User: What surface of the target does this nanobody cover? The target is a histidine phosphatase family protein from Kouleothrix sp.

Target sequence: MTDRLILIRHSQSRPAPGLAPSHYPLTELGRRRCRALAARLAAYAPDLIVASDERKTRETAALTAAHMGLPHVVAPDLHEHRREQVGWLAQEQFDASVQAGFAQPDARVFGEETFNQARDRFAGGVRAALAQHAGHRIAIVTHGTVLALFIAQHAGVAAMPFWHSLGMPAIVVVALPGYRLLEVVEQVRE

Starting nanobody: QVQLQESGGGLVQTGGSLRLSCKASGRTATVLTMAWSRQAPGKQREFVASILIYTGNTYYSGSVKGRFTVSRDNAKETVYLQMNDLKPEDSAVYYCAAVKKVDETGDLSLYEYWGRGTQVTVSS

Model: It covers a target strand, Arg180 to Val184, nearby Glu186, a loop around Gly156 and a helical patch from Pro161 to Ser165. The binder's CDR3 pairs with the strand, CDR1 spans strand and helix, and CDR2 reaches the loop. Numbering is sequential along each chain, not an antibody scheme. All structures and binding outcomes here are computed, not measured.

User: With that design as the baseline, how does Leu32Pro + Lys101Met affect complex formation?

Model: It is predicted to be strongly disfavoured. In the baseline, binder Leu32 rests on target Leu181, Leu182 and Glu183, and binder Lys101 also meets Glu183. The candidate has no reliable placement. Proline may distort CDR1, but the two changes cannot be separated.

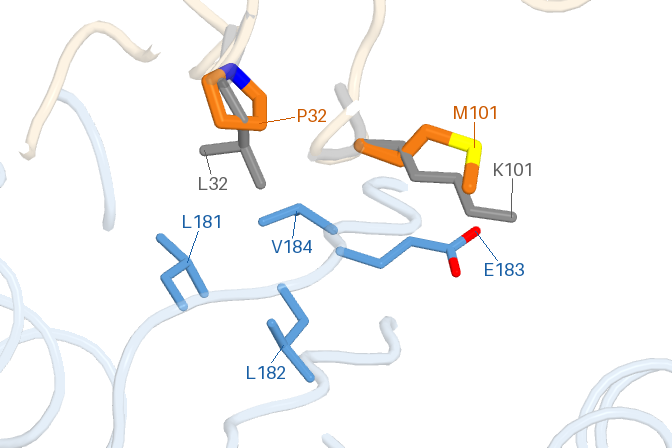
Leu32Pro + Lys101Met overlaid on the baseline pose by target Leu181 to Val184, with old side chains gray, new ones orange and target residues blue. Here and below, any dashes link polar atoms that lie close in one sampled model; the discussion ignores those that don't recur across predictions.

User: Suppose Tyr54Trp is present. Is this a poorer binder?

Model: Yes, it is predicted to be poorer. Either ring in CDR2 lies against target Gly156 and Val157, so the contacts do not explain the drop.

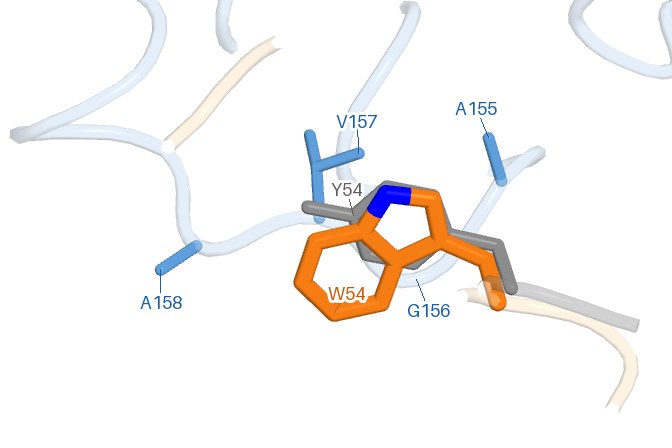
Tyr54Trp beside target Gly156 and Val157.

User: Is binding preserved with Arg27Leu + Thr30Tyr?

Model: No, predicted binding falls sharply, with no dependable pose. In the baseline's CDR1, Arg27 hydrogen-bonds to the backbone of target His164 and Ser165. Binder Thr30 nestles against target Phe162, Val184 and Glu186, hydrogen-bonding to the last. Leucine cannot make arginine's bonds, and tyrosine may be too bulky.

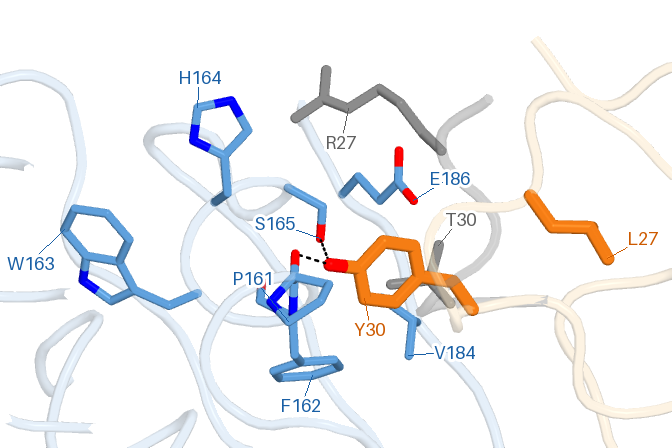
Arg27Leu + Thr30Tyr near target Pro161 to Ser165, Val184 and Glu186.

User: Predict the effect of Ala29Leu + Thr30Phe on complex formation.

Model: It is predicted to be heavily disfavoured, and the binder's position becomes uncertain. Binder Ala29 normally touches target Pro161. Enlarging two adjacent small residues may crowd the helix, and phenylalanine lacks threonine's hydroxyl.

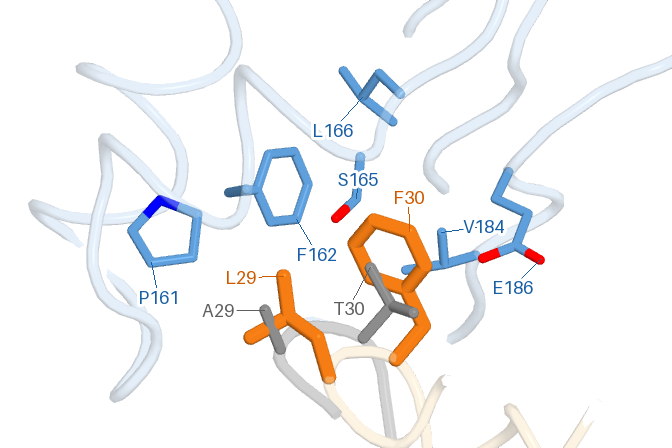
Ala29Leu + Thr30Phe near target Pro161, Phe162 and Val184.

User: Would Arg27Asp + Leu32Phe make a poorer binder?

Model: Yes, far poorer in the prediction, with no trustworthy pose. Aspartate may be repelled by the target backbone carbonyls that suit arginine, while phenylalanine may not fit leucine's seat on the strand. Either could be responsible.

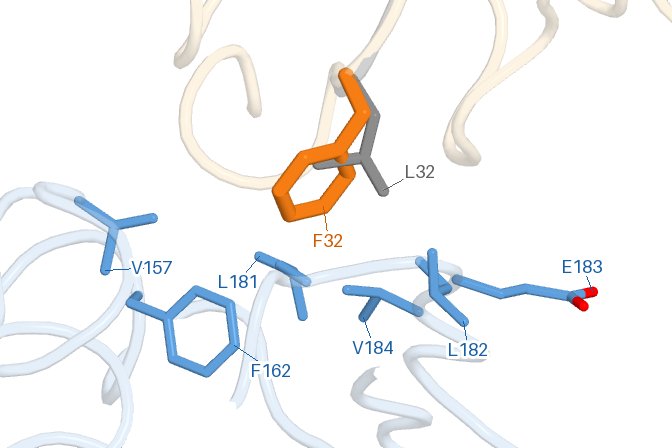
Leu32Phe overlaid on the baseline pose by target Leu181 to Val184.

User: Does binding survive Lys100Tyr?

Model: No, it is predicted to be greatly reduced. Binder Lys100, in CDR3, makes a backbone hydrogen bond with target Val184 and a salt bridge with target Glu186. With tyrosine no convincing complex emerges, perhaps because the ring disrupts the backbone pairing.

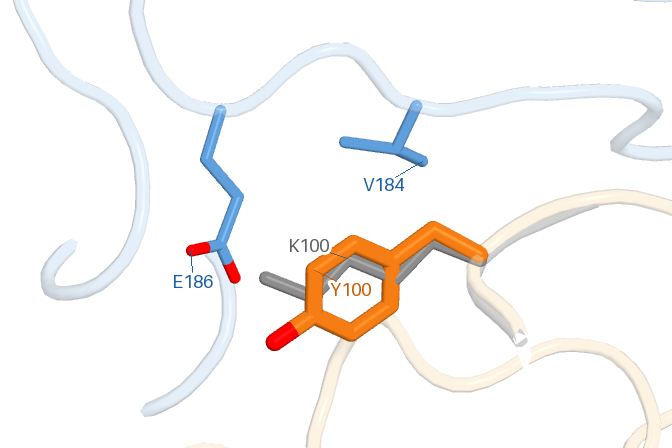
Lys100Tyr beside target Val184 and Glu186.

User: What does Thr30Asp do to complex formation?

Model: It is predicted to be strongly disfavoured, leaving no clear pose. Threonine offers target Glu186 a hydrogen bond and has a methyl group for packing. Aspartate likely puts a negative charge beside that acid and its hydrophobic neighbours.

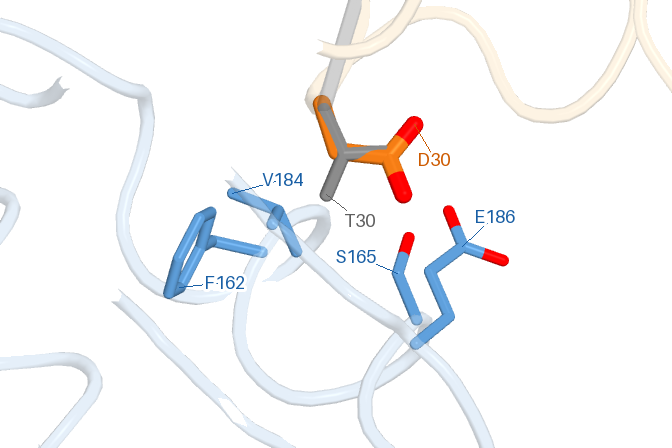
Thr30Asp overlaid on the baseline pose by target Phe162, Val184 and Glu186.

User: Suppose the change is Arg27Gln. Is the binder poorer?

Model: Yes, predicted binding is weaker. Glutamine only grazes target Ser165 and Glu186, losing arginine's hydrogen bonds to the helix backbone. Arginine's reach and charge probably matter.

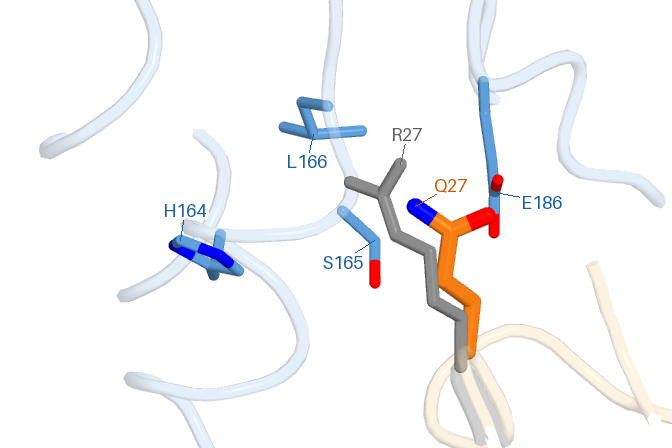
Arg27Gln near target His164, Ser165 and Glu186.

User: Is binding preserved with Thr30Arg + Leu32Phe?

Model: No, it is predicted to drop steeply, and the binder cannot be placed reliably. Although arginine could attract target Glu186, both changes enlarge residues already seated against the strand, so crowding is plausible.

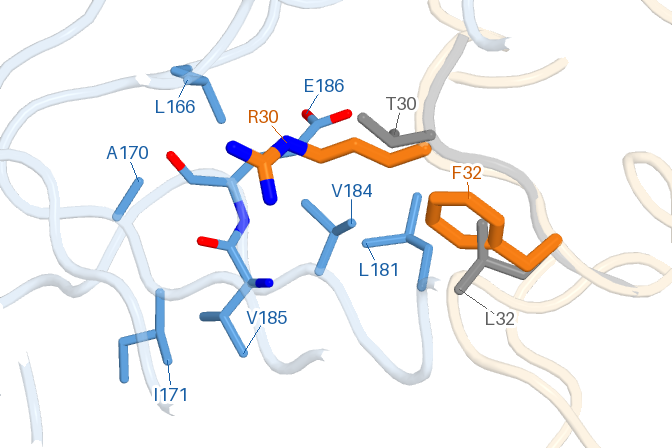
Thr30Arg + Leu32Phe overlaid on the baseline pose by target Leu181, Val184 and Glu186.

User: Predict how Lys100Ser affects complex formation.

Model: It is predicted to be disfavoured. Serine keeps the backbone bond to target Val184 and leans on that residue, but loses the bridge to target Glu186. A new salt bridge from binder Lys101 to target Glu183 apparently does not compensate.

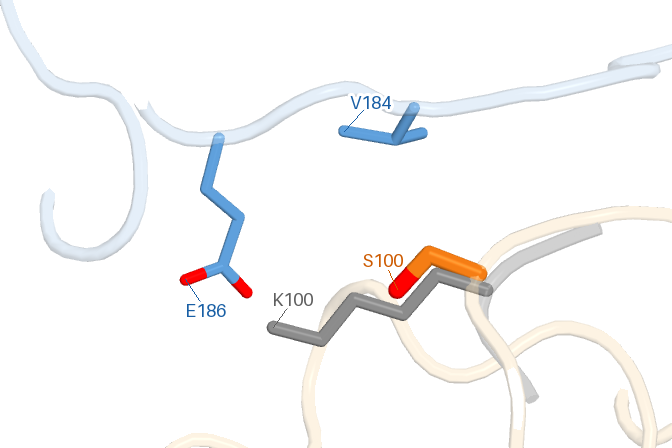
Lys100Ser beside target Val184 and Glu186.

User: Would Lys100Asn give a poorer binder?

Model: No, it is predicted to be about as good, and the starting design remains the baseline. Asparagine makes the same contacts with target Val184 as serine, so they do not explain the difference. Lysine's salt bridge seems dispensable.

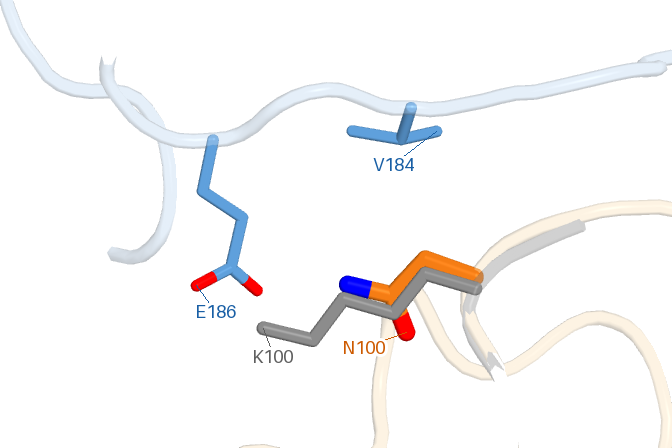
Lys100Asn beside target Val184 and Glu186.

User: Is binding preserved with Tyr54Arg?

Model: Preserved and improved, the prediction says, so this becomes the baseline. Arginine still lies against target Val157 and adds a hydrogen bond to the backbone of target Gly156. A flexible donor may suit this loop's carbonyls.

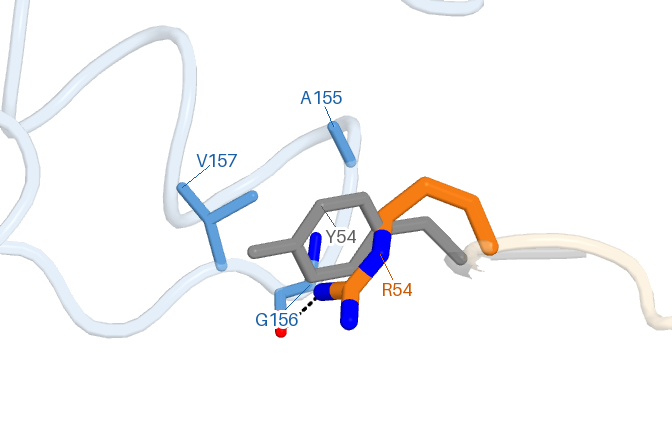
Tyr54Arg beside target Ala155, Gly156 and Val157.

User: How does adding Leu32Lys affect complex formation?

Model: It is predicted to be severely disfavoured, with no credible pose. Leucine covers the target strand around Leu181 and Leu182, where burying a charge is probably costly.

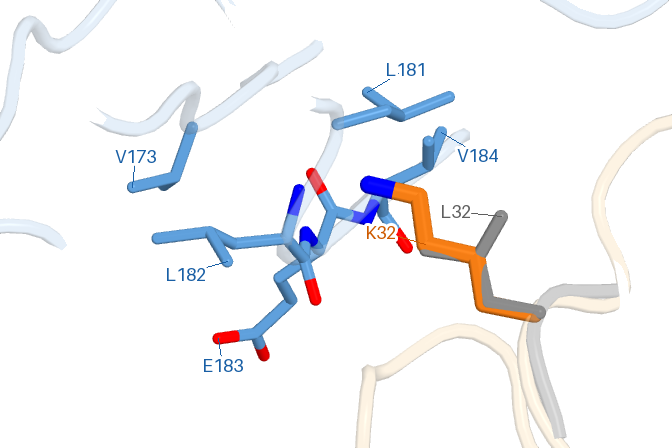
Leu32Lys overlaid on the baseline pose by target Leu181 to Val184.

User: Suppose Thr55Glu is present. Does binding suffer?

Model: No, it is predicted to improve, and the change joins the baseline. Binder Thr55 touches target Arg180 in the starting design but has no stable contact after Tyr54Arg. Glutamate rests against Arg180 and forms a salt bridge, the likely source of the gain.

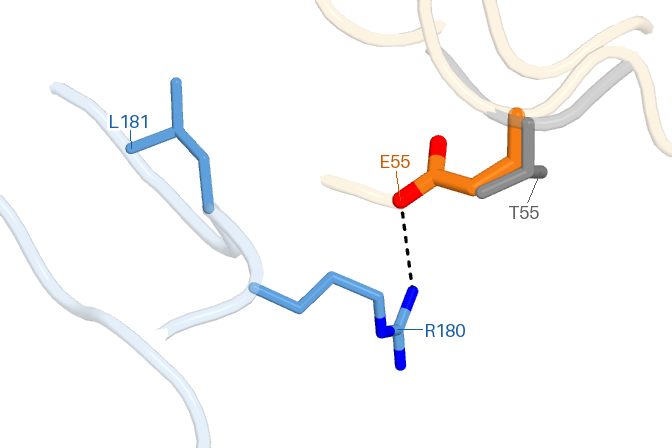
Thr55Glu beside target Arg180 and Leu181.

User: Does binding hold with Leu52Ile + Arg54His?

Model: It is predicted to improve, and both changes enter the baseline. Binder Leu52 has no lasting contact, whereas isoleucine brushes target Arg180. Binder Arg54 by now only rests on target Val157, while histidine meets target Gly156 and Leu181, hydrogen-bonding to the latter's backbone. Binder Arg27 also gains a salt bridge to target Glu186. Neither change can take sole credit.

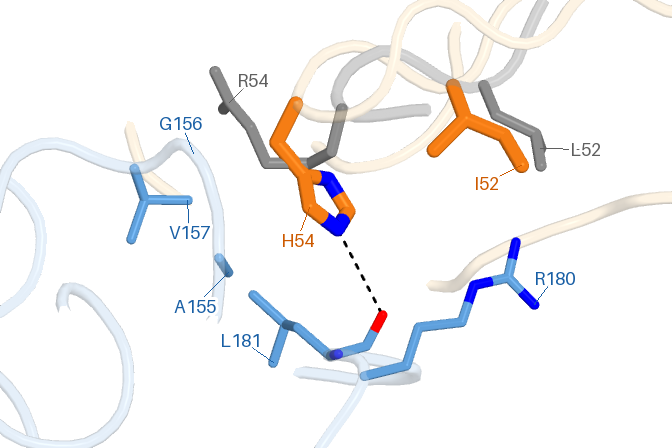
Leu52Ile + Arg54His near target Gly156, Arg180 and Leu181.

User: Predict the outcome of Glu55Lys for complex formation.

Model: It is predicted to be strongly disfavoured. Lysine still touches target Arg180, but like charges replace the salt bridge and probably repel. Binder His54 loses contact with target Gly156, and binder Arg27 trades its bonds to target Ser165 and Glu186 for one to the His164 backbone.

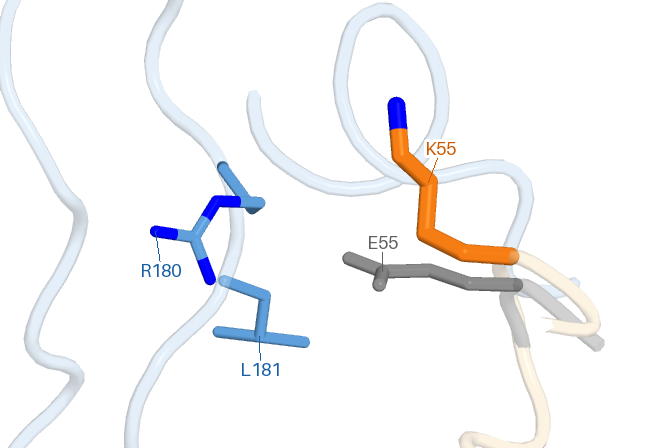
Glu55Lys beside target Arg180 and Leu181.

User: Would His54Tyr + Val102Leu make a poorer binder?

Model: No, predicted binding is about the same, so the baseline stands. Tyrosine lies on target Gly156 and Val157, giving up the bond to target Leu181. In CDR3, leucine keeps valine's packing and backbone bond with target Leu182 and also reaches target Arg180. Binder Arg27 regains its bond to target His164. Gains and losses may cancel.

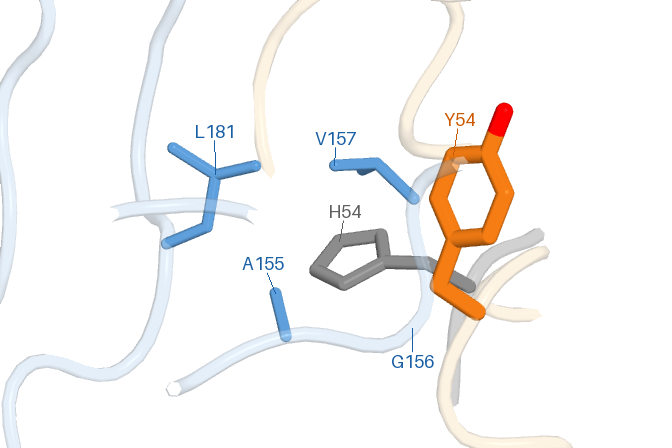
His54Tyr near target Gly156, Val157 and Leu181.

User: Which design comes out best?

Model: The one carrying Leu52Ile + Tyr54His + Thr55Glu, predicted to bind far better than the start. Its confidently modelled interface also includes a salt bridge from binder Glu104 to target Arg180.

Final sequence: QVQLQESGGGLVQTGGSLRLSCKASGRTATVLTMAWSRQAPGKQREFVASIIIHEGNTYYSGSVKGRFTVSRDNAKETVYLQMNDLKPEDSAVYYCAAVKKVDETGDLSLYEYWGRGTQVTVSS

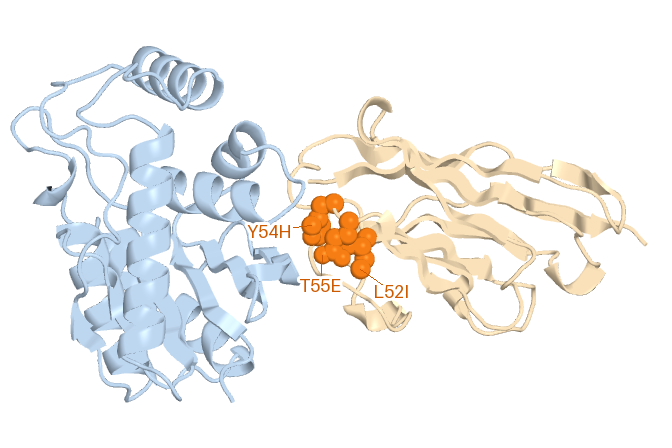
The final complex, with the target pale blue, the binder pale orange and side chains that differ from the start as orange spheres.

User: What does this target want from a binder?

Model: The predictions favour backbone pairing from binder positions 100 and 102 to target Val184 and Leu182, with lysine or asparagine at 100. In CDR1 they favour long, positive Arg27 at the helix, small, hydroxyl-bearing Thr30 by target Glu186, and aliphatic Leu32 on the strand. In CDR2 they favour an acid at 55 facing target Arg180, and a side chain at 54 that can hydrogen-bond to target backbone. Histidine there is supported only alongside Ile52, and tyrosine does about as well when paired with Leu102.

On the binder, they disfavour aspartate at 30, lysine at 32 or 55, glutamine at 27, tryptophan at 54, and tyrosine or serine at 100. Extra bulk at 29, 30 or 32 and proline at 32 also look risky, though that evidence comes from paired changes.